Researcher: How does an antibody grip a surface where greasy side chains lie among carboxylates? This site on a HicB family protein from Cyanophyceae has an acidic helix with aromatic and aliphatic residues, bordered by strands and loops.

The target sequence is MLTYKGYTGNIEIDLDTGILFGRVLDIKDVITFQGQTVEEARQEFYNSIDDYLEFCEELGETPEQPLADQLTFQKTP

The starting antibody Fv is VH: QVQLQQSGAELMKPGASVKISCKATGYISRNFSIEWVKQRPGHGLEWIGEINIYYGNTHYNEKFKGKATFTADKSSNTAYMQLSSLTSEDSAVYYCARHLNFRGYGIDYWGQGTSVTVSS VL: DIKMTQSPSSMYASLGERVTITCKASQDIGDYLNWFQQKPGKSPKTLIYRADSLLDGVPSRFSGSGSGQDYSLTISSLEYEDMGIYYCLQSYDYPFTFGSGTKLEIK

In silico complex, binder last:
């Protein structure tokens, strides 16, 4: 599990191509990344989050925060 | 500030091929695709397909498979569309546009268009 | 393919009138809907993204609404500069498809 600037992500392998594909978890926005190695995919995870944050600033929109904030004090799923 | 600069108008003979460029300046990232759109005179807009400049992933409208081929140069932030075996049906204005894969954003900026005219 | 049915195909309206243009999708498209304006000889210009969000620099008299299969673009008070052809686009599923366009003419 990857972490960066409060975001978390996972990586999966496409067994046909060997490409590592990932997405940011626990948000409605779709942020994805890919790489040919774990190190490359981790760097692309960082870069995709930075790109998302810069884009939100360009539009004047507030970036979505991970872990649905409305559930912050709840103990059950 | 995002700008999409397309190559200039082309006058072509039937059977030839043409390659249109779309250079993106300003903010372009891994989460954006370049869409290609056809507009014939007096007709609406038709989606040809898309390419992600960073990863090279493509999607084609089935109607244009065999007609259109997408490539990209990541180092220059330029997408290309090649149209092969040109006929008069290919005479149109072709647009590139930036597409954001984030939930529902879609297309936000358009290139100025490239006119392709195929003599009959 | 998802069909986008746009209505009307053309219309006349007077300055200051409220104008509404609709797009109906053949299935739920989850607010994956843009609205564009195209003036003669120009490229399309994006007005609305995500069904109801104005792109920066678009006049506030434009608004988008709808969900599921039914979407609308509204101009609250028509101005001369609003003449042109309006298109919707769904980007929910491949192939992406446009509405056929609405030509807006001012009396």
């Amino acid at each position: 599990m990857l972490t960066y600037k409060g975001y978390t992500g996972n990586i999966e392998i496409d067994l046909d191509t060997g490409i590592l594909f990932g997405r940011v978890l626990d948000i409605k926005d779709v942020i994805t990344f890919q790489g040919q190695t774990v190190e490359e995919a981790r760097q692309e995870f960082y870069n995709s989050i930075d790109d998302y944050l810069e884009f939100c600033e360009e539009l004047g929109e507030t970036p979505e925060q991970p872990l649905a904030d409305q559930l912050t004090f709840q103990k059950t799923p | 500030q995002v700008q999409l600069q397309q190559s200039g108008a082309e006058l072509m003979k039937p059977g030839a091929s043409v390659k249109i460029s779309c250079k993106a300046t300003g903010y372009i990232s891994r989460n954006f695709s370049i869409e290609w759109v056809k507009q014939r005179p007096g007709h609406g807009l038709e989606w040809i397909g898309e390419i992600n400049i960073y990863y090279g992933n493509t999607h084609y409208n089935e109607k244009f498979k065999g007609k259109a081929t997408f490539t990209a140069d990541k180092s220059s932030n330029t997408a290309y569309m090649q149209l092969s075996s040109l006929t008069s049906e290919d005479s149109a204005v072709y647009y590139c546009a930036r597409h954001l894969n984030f939930r529902g954003y879609g297309i936000d900026y358009w290139g100025q268009g490239t006119s392709v005219t195929v003599s009959s | 393919d998802i069909k986008m049915t746009q209505s009307p195909s053309s219309m006349y309206a007077s300055l200051g009138e409220r104008v509404t243009i609709t797009c109906k999708a053949s299935q739920d498209i989850g607010d994956y809907l843009n609205w564009f304006q195209q003036k003669p000889g120009k490229s399309p210009k994006t007005l609305i993204y995500r069904a109801d969000s104005l792109l920066d620099g678009v006049p506030s008299r434009f608004s988008g609404s709808g969900s599921g299969q039914d979407y609308s673009l509204t101009i609250s008070s028509l101005e001369y500069e609003d003449m042109g052809i309006y298109y919707c686009l769904q980007s929910y599923d491949y192939p992406f498809t446009f509405g056929s366009g609405t030509k807006l003419e001012i009396k």

Numbering runs sequentially along each chain.

Modeller: All structures and outcomes here are model predictions, so experiments might show something different. Initially, heavy Arg30 pairs with target Glu44 and Asp51, aromatic side chains gather around target Phe55, and light Tyr49 and Arg50 hold target Glu61.

Researcher: What about glutamine in place of heavy Tyr27, in CDR-H1, with lysine in place of heavy Tyr105, in CDR-H3?

Modeller: Both tyrosines rest on target Phe55. Tyr27 also hydrogen-bonds to the target's Asp51 backbone, and Tyr105 touches its Leu59. The mutant ranks about level with the starting design, which remains the baseline. Both replacements only graze the target, so these tyrosine contacts seem dispensable here.

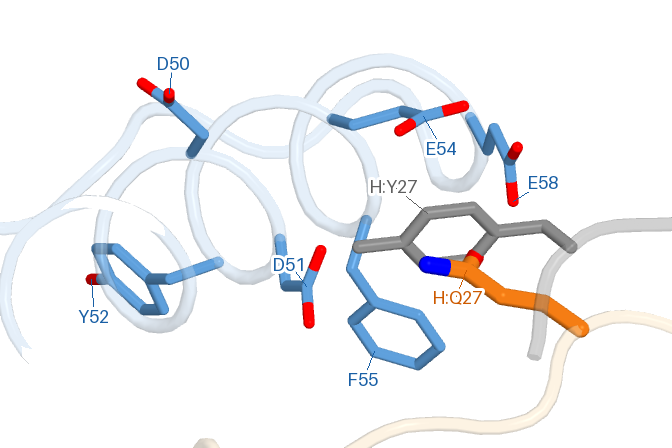
Glutamine in place of heavy Tyr27 near target Asp51, Glu54 and Phe55, with the old side chain gray, the new one orange and target residues blue. Dashes in these pictures mark polar contacts in a single prediction; only those that persist from model to model count as bonds in the text.

Researcher: And histidine in place of heavy Asp108, in CDR-H3?

Modeller: The aspartate has no lasting target contact. The predicted effect is neutral, and the baseline stays. Histidine makes none either, but the pose shifts: light Tyr32 gains a hydrogen bond to the target's Lys28 backbone while heavy Tyr27 lets go, changes that may cancel.

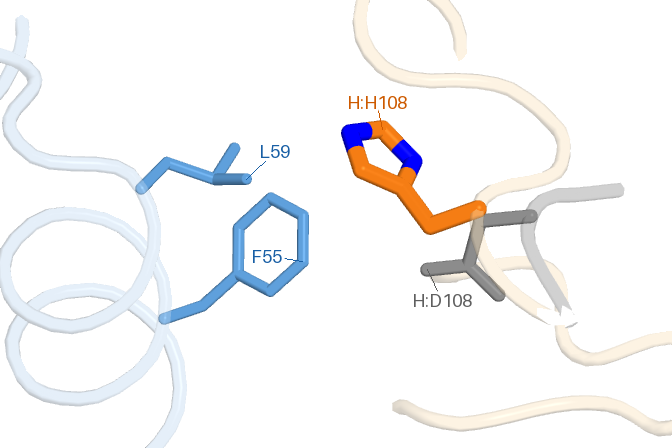
Histidine in place of heavy Asp108, shown with target Phe55 and Leu59.

Researcher: Suppose we put phenylalanine in place of heavy Tyr27 and lysine in place of heavy Arg98.

Modeller: Tyr27 touches target Asp51 and Phe55, while Arg98 in CDR-H3 only brushes Phe55. This scores alongside the baseline and is not kept. Phe27 hardly reaches the target, and Lys98 has no steady contact. Heavy Phe32 leaves target Phe55, perhaps offset by light Tyr49 settling against target Leu59.

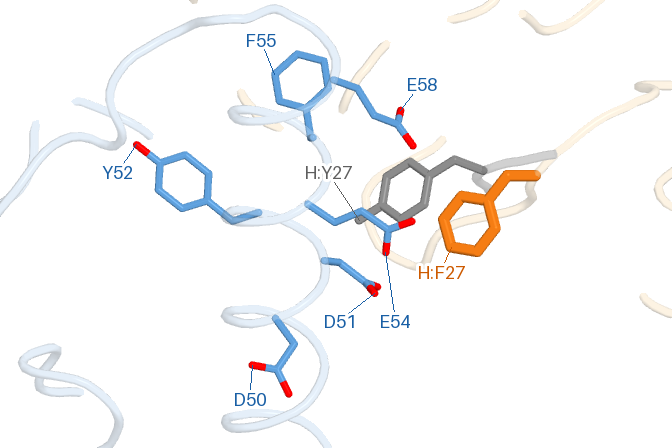
Phenylalanine in place of heavy Tyr27 near target Asp51 and Phe55.

Researcher: What happens with lysine in place of both heavy Tyr55 and light Arg50?

Modeller: Heavy Tyr55, in CDR-H2, lies against target Gln34 and hydrogen-bonds to its backbone and to target Glu44. Light Arg50, in CDR-L2, pairs with target Glu61. The prediction is roughly a tie, leaving the baseline unchanged. In a shifted pose, light Lys50 keeps the salt bridge and heavy Lys55 hydrogen-bonds to target Thr32, which may make up for the tyrosine's bonds.

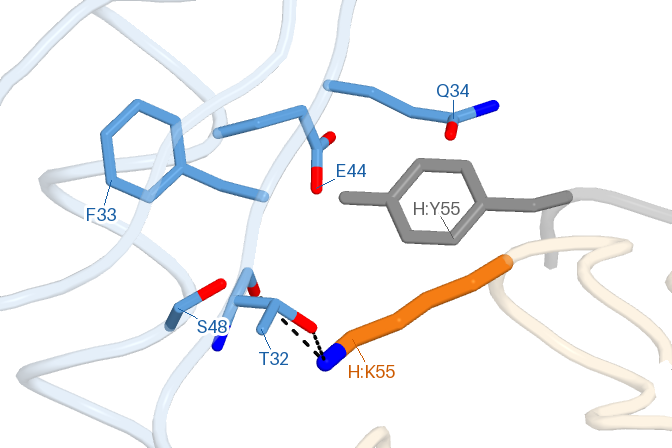
Lysine in place of heavy Tyr55 near target Thr32, Gln34 and Glu44.

Researcher: And leucine in place of heavy Tyr55, alone?

Modeller: That removes the same contacts with target Gln34 and Glu44. The mutant ranks lower and is dropped. No reliable pose emerges, but unlike tyrosine or lysine, leucine has no side-chain hydrogen-bond donor, which this polar spot may need.

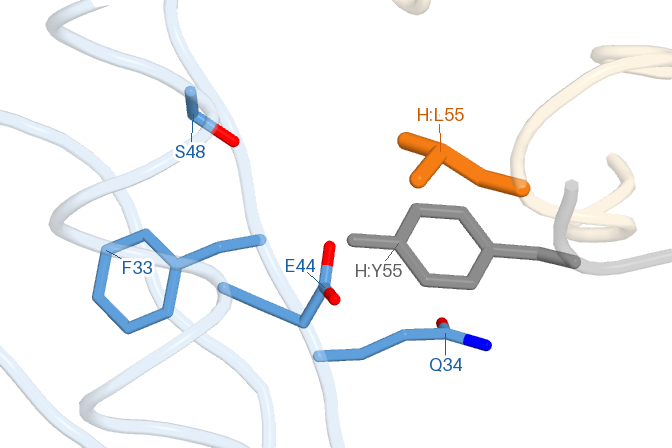
Leucine in place of heavy Tyr55, shown with target Phe33, Gln34 and Glu44.

Researcher: How about threonine in place of heavy Asn31 and leucine in place of heavy Arg103?

Modeller: Asn31 in CDR-H1 skims target Ile31, Thr32 and Ser48, and Arg103 in CDR-H3 forms a salt bridge with target Asp29. The pair comes out ahead in the prediction and becomes the baseline. The pose shifts, and heavy Tyr27 loses its contacts. Leu103 nestles against target Phe55, Cys56 and Glu61 while its backbone hydrogen-bonds to Asp29, and Thr31 just grazes Ser48. Burying nonpolar surface may be worth more than an exposed ion pair, though neither mutation is tested alone.

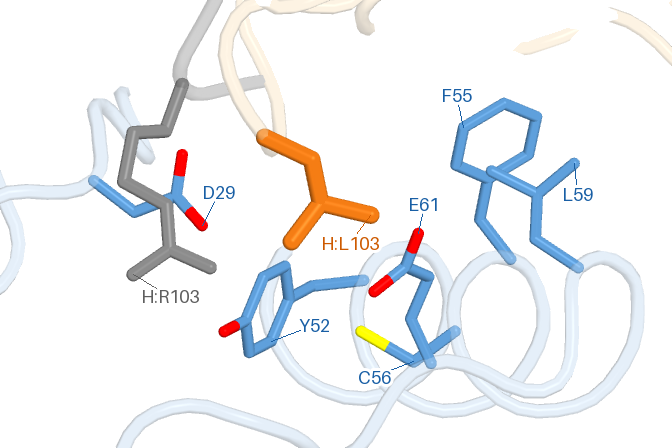
Leucine in place of heavy Arg103 among target Asp29, Phe55, Cys56 and Glu61, with the old binder laid onto the new pose.

Researcher: What of tryptophan in place of heavy Tyr55 and phenylalanine in place of heavy Tyr105?

Modeller: Tyr55 now leans on target Gln34 and Glu44, hydrogen-bonding to the latter, and Tyr105 covers target Phe55 and Leu59. This scores far below the baseline, which stands. Trp55 lies against target Phe33, Gln34 and Glu44 without that bond, and Phe105 retains only Leu59. Heavy Asn57 loses its bond to target Gln34, and heavy Leu103 leaves target Phe55. The bulkier ring may disturb the polar network, but either mutation could contribute.

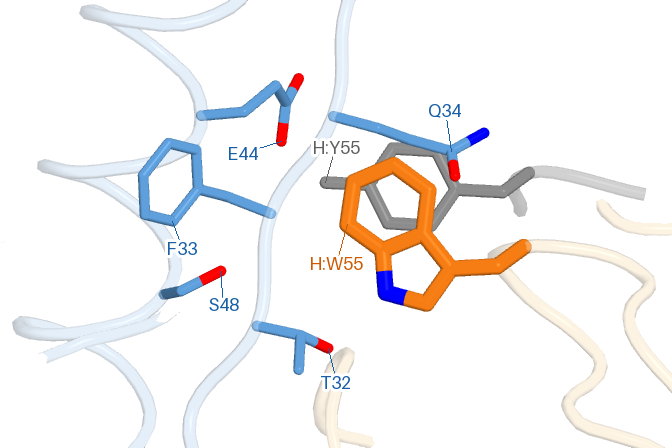
Tryptophan in place of heavy Tyr55 near target Phe33, Gln34 and Glu44.

Researcher: Take glutamate in place of heavy Arg30, with lysine in place of heavy Tyr54.

Modeller: Arg30 in CDR-H1 bridges target Glu44 and Asp51 and touches Asn47, while Tyr54 in CDR-H2 rests on Glu44. The predicted effect is strongly negative, so both are discarded. The complex has no dependable pose. A carboxylate facing two others would plausibly be repelled, though the lysine's share is unknown.

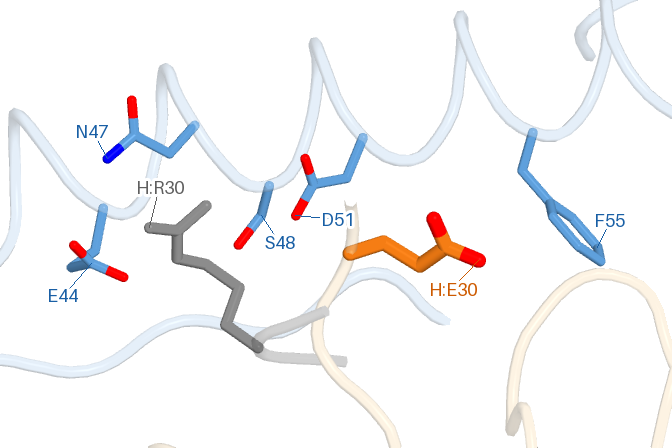
Glutamate in place of heavy Arg30 near target Glu44, Asn47 and Asp51, with the mutant laid onto the earlier design's pose.

Researcher: And asparagine in place of heavy Arg30, with leucine in place of heavy Tyr55?

Modeller: Both original residues bond to target Glu44, and the arginine also to Asp51. The mutant falls far behind in the prediction and is set aside. Its placement is too uncertain to read contacts from. The leucine was already unfavorable alone, and losing the positive charge probably compounds that.

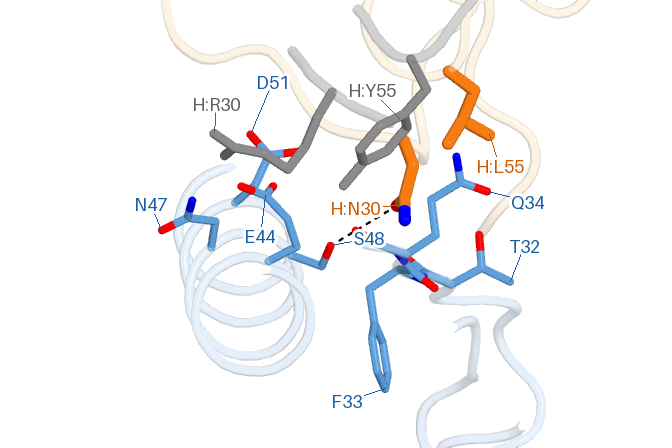
Asparagine in place of heavy Arg30 and leucine in place of heavy Tyr55, shown with target Gln34, Glu44 and Asp51.

Researcher: What about lysine in place of heavy Ser29 and histidine in place of heavy Gly104?

Modeller: Ser29 in CDR-H1 now only grazes target Asp51, as Gly104 in CDR-H3 does target Asp29. This scores above the baseline and replaces it. Lys29 lies against Asp51 and forms a salt bridge, and heavy Phe102 also gains contact there. His104 merely skims target Lys28 and Asp29. Extra positive charge at the acidic helix is a likely reason, although the histidine's effect cannot be separated.

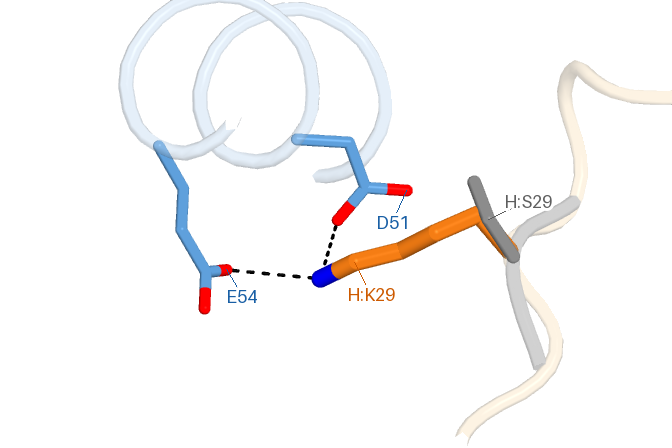
Lysine in place of heavy Ser29 near target Asp51 and Glu54.

Researcher: Does histidine in place of heavy Thr31 change anything?

Modeller: The threonine has no stable contact in this baseline. The mutant ranks about the same and is not adopted. His31 touches and hydrogen-bonds to target Ser48 and Asp51, while heavy Arg30 loses contact with Ser48. The new bonds may only repay the cost of displacing water.

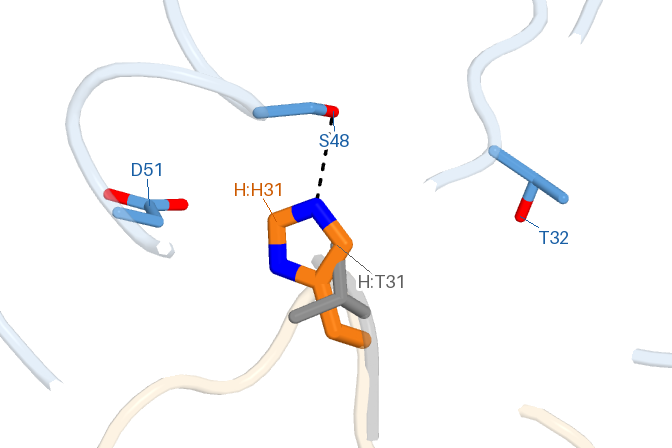
Histidine in place of heavy Thr31 near target Ser48 and Asp51.

Researcher: And serine in place of heavy Leu100, in CDR-H3?

Modeller: The leucine sits against target Phe55. The predicted effect is positive, making this the baseline. Serine has no steady target contact, but heavy Phe32 now meets Phe55. The smaller side chain may make room for the rings to pack.

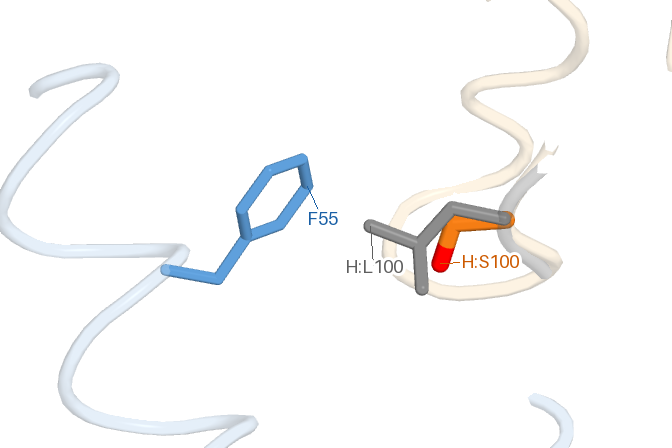
Serine in place of heavy Leu100, shown with target Phe55.

Researcher: How does proline in place of heavy Asn57 fare?

Modeller: This CDR-H2 asparagine hydrogen-bonds to target Gln34. The mutant scores below the baseline, so asparagine stays. Proline scarcely touches Gln34, and although heavy Tyr55 gains contact with target Phe33, that apparently cannot offset the lost bond or a constrained backbone.

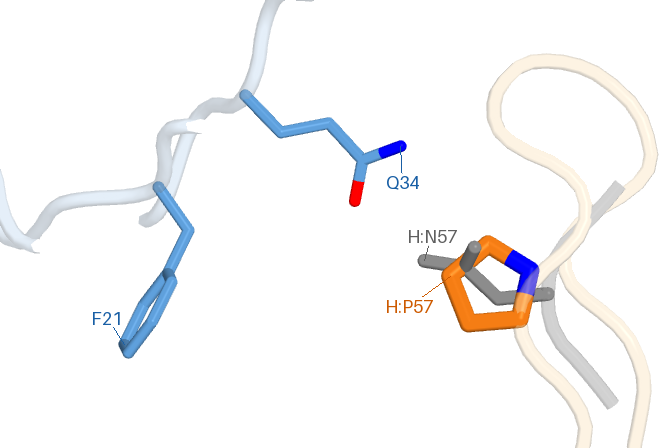
Proline in place of heavy Asn57, shown with target Phe21 and Gln34.

Researcher: Consider glutamate in place of heavy Phe102 and lysine in place of light Ser53.

Modeller: Phe102 in CDR-H3 fits against target Ile31, Asp51, Tyr52 and Phe55, while Ser53 in CDR-L2 brushes target Glu61. The pair ranks lower and is not carried forward. Glu102 keeps only Tyr52 and Phe55, and Lys53 remains marginal. A carboxylate probably suits this largely nonpolar patch beside Asp51 poorly, though the two mutations are not separated.

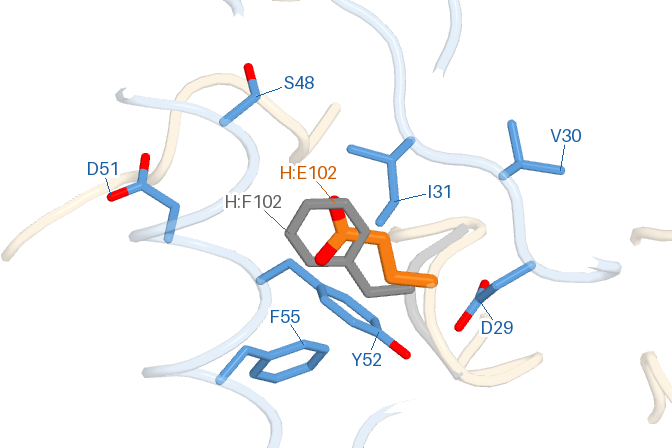
Glutamate in place of heavy Phe102 among target Ile31, Asp51, Tyr52 and Phe55.

Researcher: What about leucine in place of heavy Arg30 and proline in place of heavy Leu103?

Modeller: Arg30 pairs with target Glu44 and Asp51. Leu103 touches target Phe55, Cys56 and Glu61, and its backbone bonds to Asp29. The mutant comes out far behind in the prediction, and the baseline holds. Leu30 only rests on Asp51, Pro103 only on Phe55, and heavy Lys29 loses a salt bridge to target Glu54 despite gaining other contacts. Leucine has no charge and proline no backbone NH, so both may contribute.

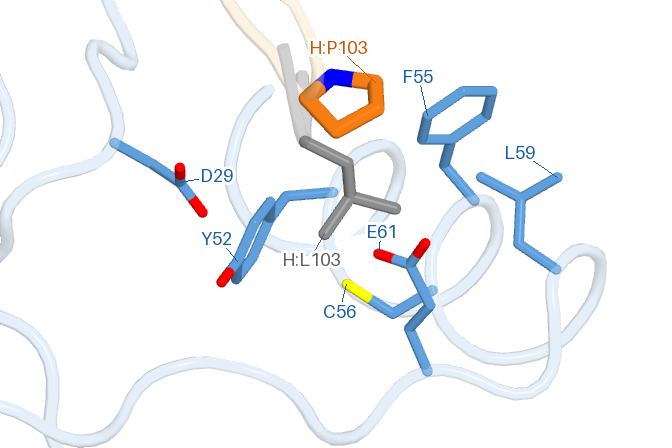
Proline in place of heavy Leu103 near target Asp29, Phe55 and Cys56.

Researcher: Which design is best overall?

Modeller: The one carrying heavy Lys29, Thr31, Ser100, Leu103 and His104, with the light chain unchanged. It ranks far higher than the start, with moderate confidence in its predicted interface.

Its sequence is VH: QVQLQQSGAELMKPGASVKISCKATGYIKRTFSIEWVKQRPGHGLEWIGEINIYYGNTHYNEKFKGKATFTADKSSNTAYMQLSSLTSEDSAVYYCARHSNFLHYGIDYWGQGTSVTVSS VL: DIKMTQSPSSMYASLGERVTITCKASQDIGDYLNWFQQKPGKSPKTLIYRADSLLDGVPSRFSGSGSGQDYSLTISSLEYEDMGIYYCLQSYDYPFTFGSGTKLEIK

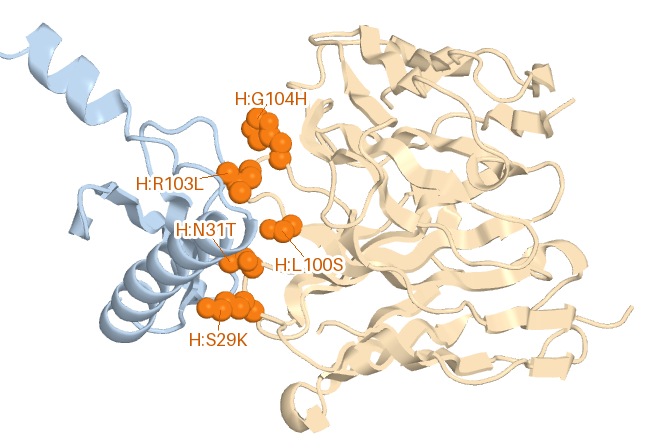
The whole final complex, with the target pale blue, the binder pale orange and side chains that differ from the start as orange spheres.

Researcher: So what does this target want from a binder?

Modeller: The predictions favor positive side chains at heavy 29 and 30, facing target Glu44, Asp51 and Glu54. Around target Phe55 they favor hydrophobic packing from heavy Phe32, Phe102 and Leu103, with a small residue at heavy 100. Target Gln34 and Glu44 suit hydrogen-bonding partners such as heavy Asn57 and Tyr55, while light Tyr49 and a positive residue at light 50 meet target Glu61.

They disfavor leucine at heavy 55 and proline at heavy 57. On evidence from paired mutations only, they also argue against removing heavy Arg30, or putting tryptophan at heavy 55, glutamate at heavy 102 or proline at heavy 103.